Q: The target is a helix-turn-helix domain-containing protein from Burkholderia, with this sequence: MSLHHENLAWEIELPSVKKIVLLAIARAANLNNRECCPSVQHLAFKCGLSESAVRSGIEALVELGLLEVMKVPGKGRVYRVMLGVEQPA

The starting binder is a nanobody: QVQLQESGGGSVQAGGSLTLSCAASGYTSRIYEMGWFRQAPGKENEGVAAINIFNGRTTYADSVKGRFTISRDNAKDTVYLRMNSLKPEDTAIYYCASKSISVDFGRPYKYWGQGTQVTVSS

The two are predicted to dock like this:
Amino acid sequence: MSLHHENLAWEIELPSVKKIVLLAIARAANLNNRECCPSVQHLAFKCGLSESAVRSGIEALVELGLLEVMKVPGKGRVYRVMLGVEQPA
Amino acid sequence: QVQLQESGGGSVQAGGSLTLSCAASGYTSRIYEMGWFRQAPGKENEGVAAINIFNGRTTYADSVKGRFTISRDNAKDTVYLRMNSLKPEDTAIYYCASKSISVDFGRPYKYWGQGTQVTVSS
């Protein structure tokens, strides 16, 4: 769980559905590796959204580059929040 | 309401190098992608390179792969285009452009800089 990544997510201007999904995932993410694996069912409960709306929101966040998704054997889907990622000039 | 300012253009000999900068200002919190385009006299505008602001993934035109590198400094809201092994065919006005989340979803780049001239002599 990371308040750091959640605080960064608040600074991203997004439509409400995408915004609440990003906030929920960012809060769940580990501070050190920026990863988490909440179920779509759990995210739907947390966000007050249907599972379909959560899936669509995740797809949009991946398209925008704010999330990466990995399938890990035994764990299912792992999300990585791409917040505060620095690159040298 | 995003302003983009290019810098670093100029004249170089073939085989030389230049680095362009593009600083974004104004309402930059929605920018998710920035890129470089170029236009030579009498030719159509061509995409050169782009970078995703959040994950750093890059794309390049085939004509510049291996020679040009796009990078970003998110703390300064700035992207760079390092151009190596320049050829006379790279002579063009280079434009910086950006895409914003809620406004530009699925659309072409909306915000553009004024351009900077790059001239490569043989």

Where does it sit?

A: It covers a hydrophobic patch of helix and loop residues bordered by glutamates. The nanobody's Phe54 rests on target Ile12, Gly65 and Leu66, while its Arg30 and Arg57 form salt bridges with target Glu13 and Glu68. Numbering is sequential along each chain, not by an antibody scheme. All structures here are modeled, so every effect on binding is a prediction rather than a measurement.

Q: What comes of arginine in place of Tyr32 in CDR1, with leucine in place of Ile101, glutamate in place of Ser102 and leucine in place of Phe105 in CDR3?

A: Predicted binding is about unchanged, so the starting design remains the current lead. Arg32 and Leu101 preserve the packing on target Leu64. Position 105 lets go of target Glu63, and the binder's Arg57 loses its salt bridge, without an evident net cost.

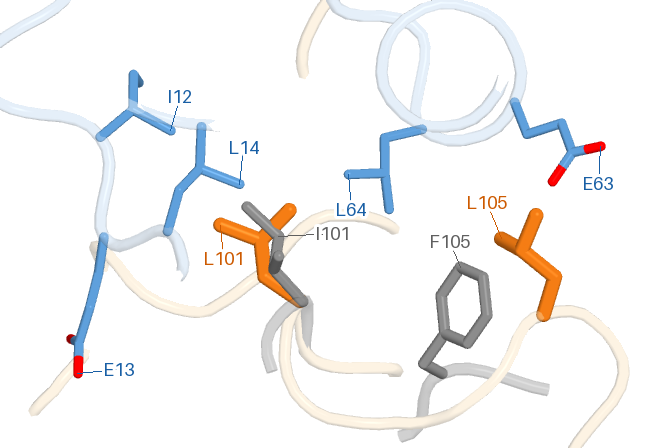
Leucine in place of Ile101 and Phe105 near target Leu14, Glu63 and Leu64, with old side chains gray, new ones orange and target residues blue. Dashes in these pictures mark polar contacts in a single prediction; only those that persist from model to model count as bonds in the text.

Q: And aspartate in place of Gly56, in CDR2?

A: That ranks lower. Glycine grazes target Gln87, whereas aspartate lies against target Pro88. A negative charge near target Glu86 may be unwelcome, or the loop may need glycine's flexibility.

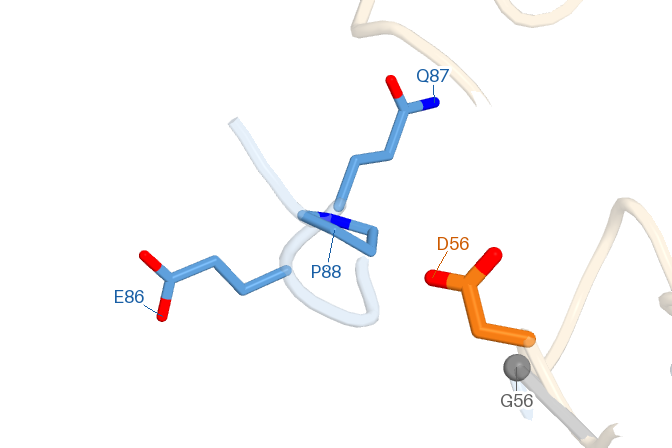
Aspartate in place of Gly56, beside target Glu86, Gln87 and Pro88.

Q: How about leucine in place of Tyr27, lysine in place of Ser29, histidine in place of Phe54 and phenylalanine in place of Asn55, across CDR1 and CDR2?

A: The design ranks far worse and has no reliable pose. It gives up Tyr27's hydrogen bond to target Glu13 and alters the side chains resting on target Leu66 and Met82, but no single edit can be blamed.

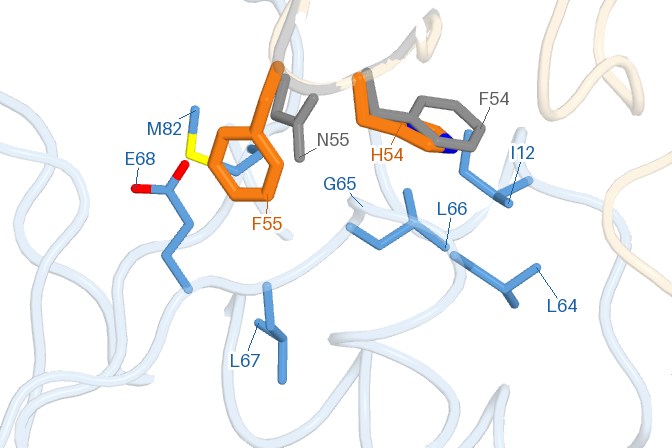
Histidine in place of Phe54 and phenylalanine in place of Asn55, laid onto the earlier pose near target Leu66 and Met82.

Q: What about aspartate in place of Ser29, phenylalanine in place of Asn52, valine in place of Phe54 and tyrosine in place of Ile101?

A: The calculation strongly disfavors it and cannot place the binder confidently. In the current lead, Asn52 in CDR2 hydrogen-bonds to the backbone of target Leu64. A phenylalanine side chain cannot do that, which may contribute.

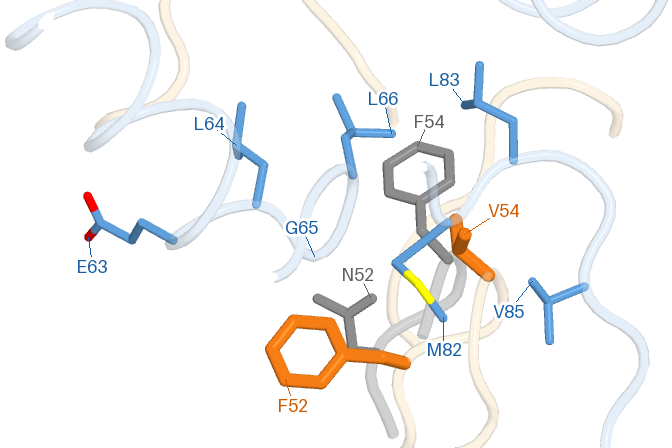
Valine in place of Phe54 and phenylalanine in place of Asn52, near target Leu64, Gly65 and Leu66.

Q: Suppose there is phenylalanine in place of Tyr27, lysine in place of Arg30, threonine in place of Gly56 and phenylalanine in place of Ile101?

A: Predicted binding is greatly reduced, and the pose is uncertain. Tyr27 and Arg30 both hold target Glu13 in the current lead, while Ile101 fits against target Leu14 and Leu64. Even chemically similar replacements may upset these contacts when combined.

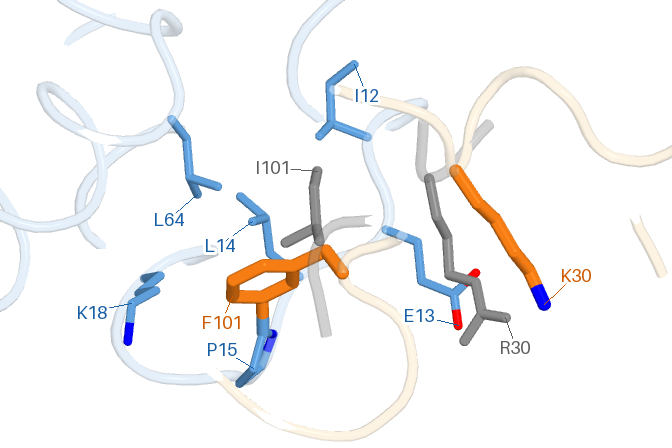
Phenylalanine in place of Ile101 and lysine in place of Arg30, near target Glu13, Leu14 and Leu64.

Q: And phenylalanine in place of Ser29, aspartate in place of both Phe54 and Ser102, and tyrosine in place of Phe105?

A: This scores far below the current lead, with no dependable pose. Putting a charge where Phe54 meets target Ile12 and Leu66 is a plausible cause, though it is not isolated.

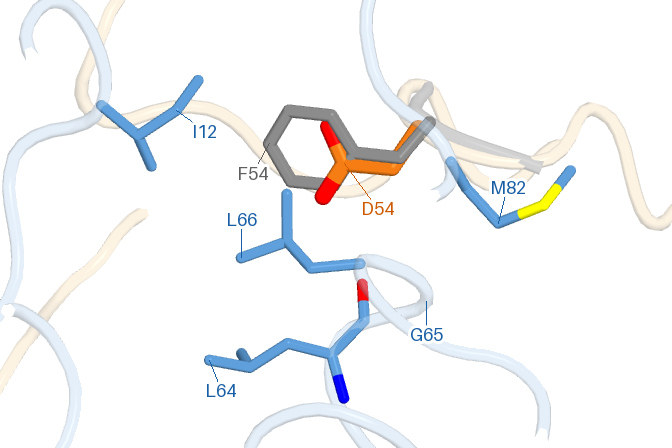
Aspartate in place of Phe54, laid onto the earlier pose near target Ile12, Gly65 and Leu66.

Q: What does tryptophan in place of Phe105 do?

A: It ranks about the same and is not kept. The larger ring trades contact with target Glu63 for Pro15, Lys18 and Leu64, so touching more residues need not bring a predicted gain.

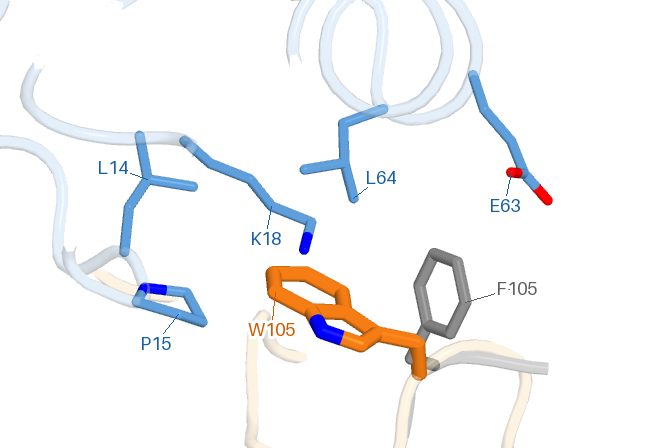
Tryptophan in place of Phe105, near target Pro15, Lys18, Glu63 and Leu64.

Q: And threonine in place of Ile101?

A: It ranks higher and becomes the current lead. Where isoleucine leans on target Leu14 and Leu64, threonine hydrogen-bonds to the backbone of target Glu13. The binder's Ser29 also gains a backbone-to-backbone hydrogen bond with that residue. Threonine is branched like isoleucine but smaller and carries a hydroxyl, which probably suits this loop's exposed backbone.

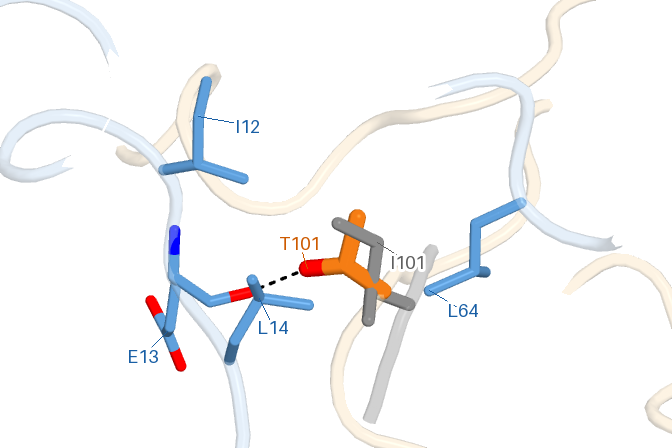
Threonine in place of Ile101, beside target Glu13, Leu14 and Leu64.

Q: What follows from leucine in place of Glu33, asparagine in place of Phe54, leucine in place of Thr101 and tyrosine in place of Arg107?

A: The design ranks far lower, and its placement is unresolved. Glu33 in CDR1 and Arg107 in CDR3 have no stable target contact beforehand, so suspicion falls more on losing Phe54's ring and Thr101's hydrogen bond.

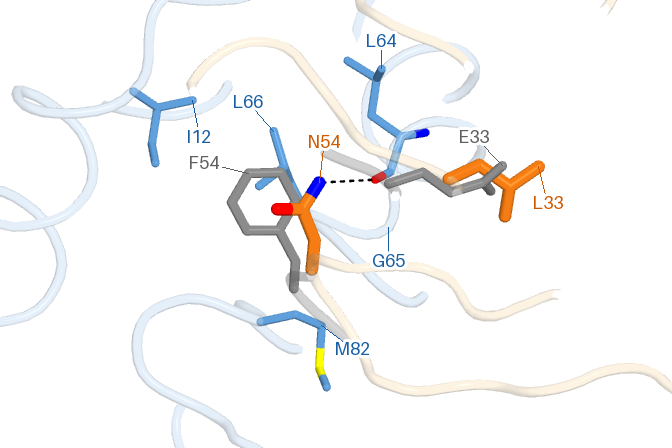
Asparagine in place of Phe54 and leucine in place of Glu33, with target Ile12, Leu64 and Leu66.

Q: How about leucine in place of Ser29, valine in place of Phe54, glutamine in place of Thr101 and methionine in place of Phe105?

A: Predicted binding drops sharply, leaving no trustworthy pose. Both residues bonded to the backbone of target Glu13 change, as do two packing rings, and their effects cannot be separated.

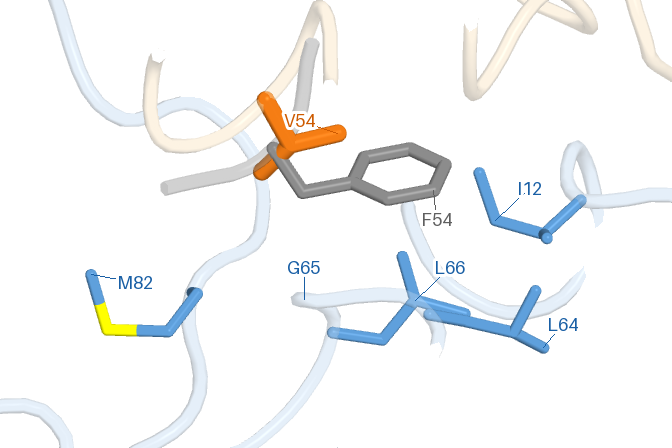
Valine in place of Phe54, near target Ile12, Gly65 and Leu66.

Q: And lysine in place of both Ser29 and Phe105, leucine in place of Asn55 and methionine in place of Arg107?

A: This is heavily disfavored by the calculation. No clear pose emerges even with Phe54 intact, suggesting that the residues facing target Glu13, Met82 or Glu63 matter too.

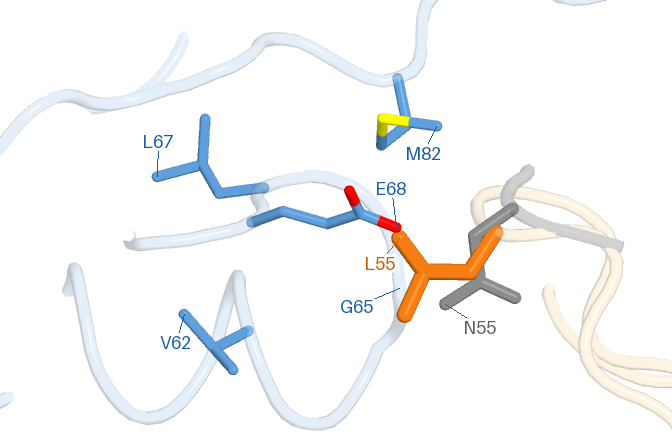
Leucine in place of Asn55, laid onto the earlier pose near target Gly65, Glu68 and Met82.

Q: What about arginine in place of Phe105 alone?

A: It ranks worse. Phenylalanine lies against target Glu63, but arginine finds no lasting partner despite its opposite charge. This position seems better served by a ring's packing surface than by a positive charge.

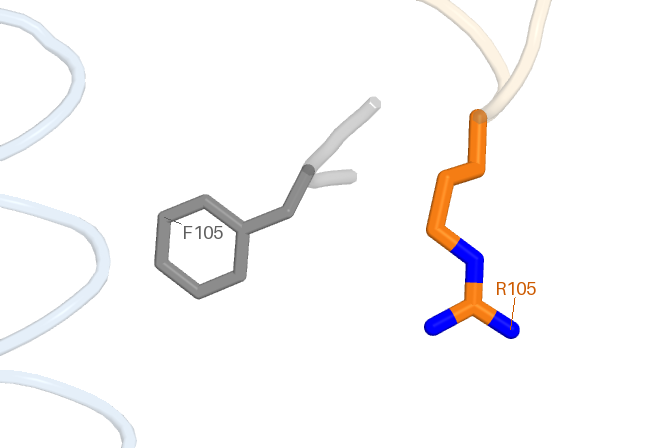
Arginine in place of Phe105, with the old binder laid onto the new pose and no target residue close enough to draw.

Q: And asparagine in place of Tyr32?

A: Predicted binding is essentially unchanged, and the current lead stays. Asparagine keeps the contact with target Leu64 and adds a hydrogen bond to its backbone, perhaps just offsetting the loss of the ring.

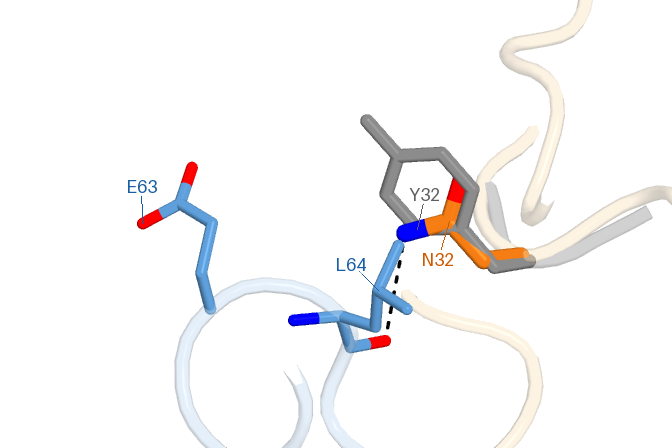
Asparagine in place of Tyr32, beside target Glu63 and Leu64.

Q: What happens with serine in place of both Arg30 and Tyr32 in CDR1, plus threonine in place of Ser102 and proline in place of Gly106 in CDR3?

A: This scores above the current lead and replaces it, carrying all four edits forward. Ser30 still touches target Glu13 without the salt bridge, Ser32 only brushes target Leu64, and Thr102 turns a glancing contact with target Glu13 into packing. Pro106 makes no persistent contact but may stiffen the loop.

Elsewhere, the binder's Asp104 gains a salt bridge with target Lys18, and its framework Asn74 meets target Glu86 and hydrogen-bonds to the backbone of target Gln87. Smaller CDR1 side chains may let the binder settle differently, though no edit can take the credit alone.

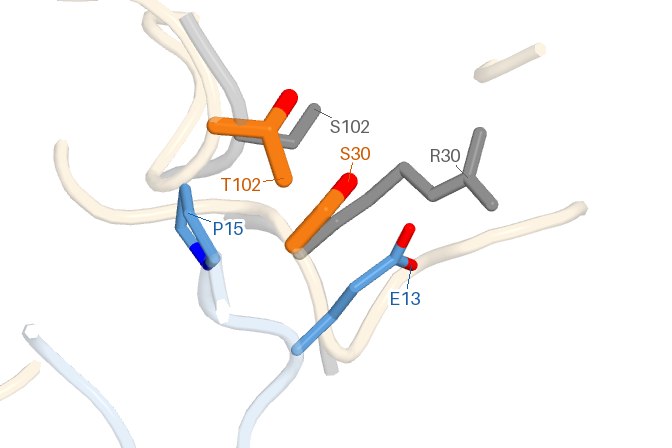
Serine in place of Arg30 and threonine in place of Ser102, near target Glu13 and Pro15.

Q: How does lysine in place of Asn55 fare?

A: It ranks far worse. Lysine retains the contact with target Met82 and adds Gly65, but framework Arg72 loses its hydrogen bond to the backbone of target Val85, and Asn74 loses its hold on target Glu86 and Gln87. The longer side chain may shift the framework away from that loop.

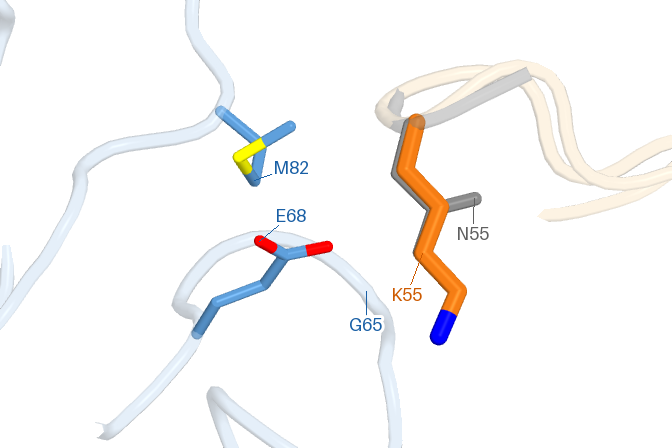
Lysine in place of Asn55, near target Gly65, Glu68 and Met82.

Q: And tyrosine in place of Phe105?

A: The design scores about level with the current lead and is not adopted. Either ring rests on target Glu63. The binder's Asn74 loses its hydrogen bond to target Gln87, apparently at little cost.

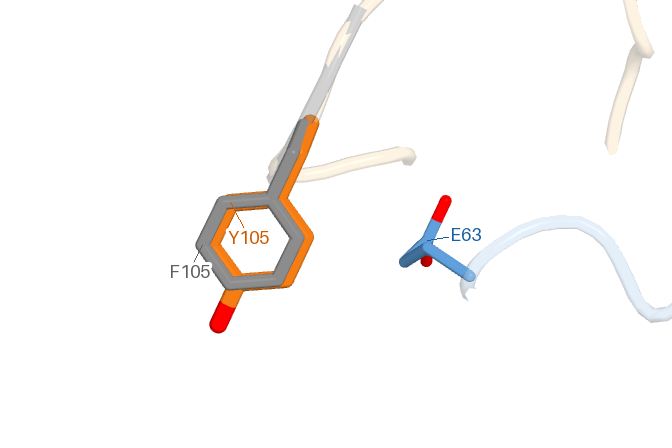
Tyrosine in place of Phe105, beside target Glu63.

Q: What about arginine in place of Phe54, isoleucine in place of Asn55, leucine in place of Thr101 and lysine in place of Arg107?

A: Predicted binding is much reduced, with no credible pose. In the current lead, Arg107 now forms a salt bridge with target Glu63, and both it and Thr101 touch target Leu64. Disturbing them along with the CDR2 contacts may remove too much support at once.

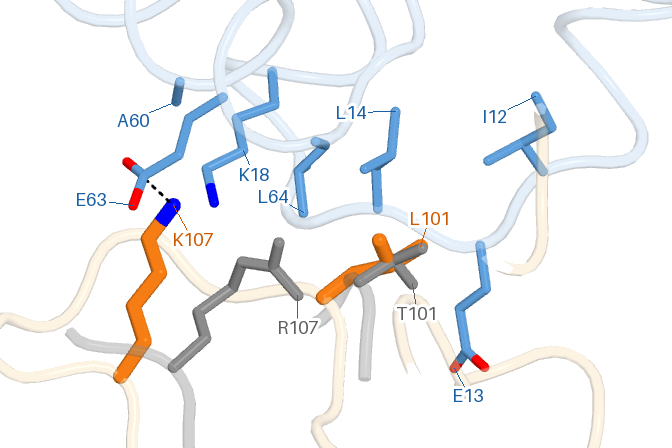
Leucine in place of Thr101 and lysine in place of Arg107, near target Glu13, Glu63 and Leu64.

Q: Which design ranks best overall?

A: The one carrying Ser30, Ser32, Thr101, Thr102 and Pro106. It ranks far above the start, and its predicted interface is moderately confident. Its sequence is: QVQLQESGGGSVQAGGSLTLSCAASGYTSSISEMGWFRQAPGKENEGVAAINIFNGRTTYADSVKGRFTISRDNAKDTVYLRMNSLKPEDTAIYYCASKSTTVDFPRPYKYWGQGTQVTVSS

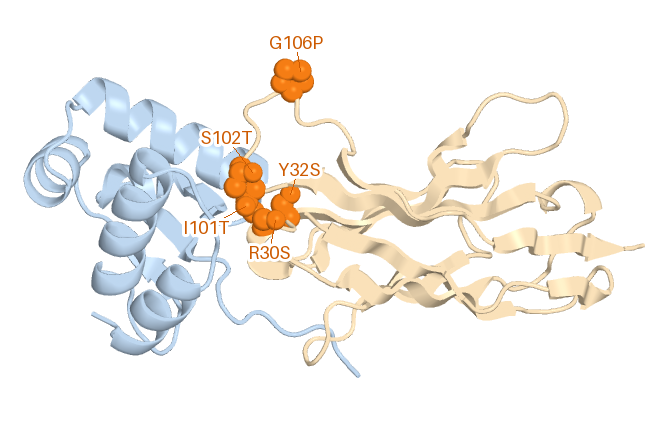
The final complex, with the target pale blue, the binder pale orange and side chains that differ from the start as orange spheres.

Q: What does this target want from a binder?

A: The predictions favor hydrophobic packing surrounded by hydrogen bonds to the target's backbone. The clearest case is the binder's small, polar Thr101, which joins Ser29 in holding target Glu13. In CDR2, they favor keeping aromatic Phe54 on target Ile12, Gly65 and Leu66, with compact Asn52 and Asn55 at target Leu64 and Met82.

Around the edge, binder Arg57, Asp104 and Arg107 pair with target Glu68, Lys18 and Glu63, while framework Arg72 and Asn74 hold the target loop from Val85 to Gln87. Binder position 105 accepts phenylalanine, tyrosine or tryptophan, and Ser30, Ser32, Thr102 and Pro106 are favored as a group.

The predictions argue against lysine at binder position 55, aspartate at 56 and arginine at 105. Every design replacing Phe54 also ranks far lower, although each carries other edits, so that ring's importance remains an inference.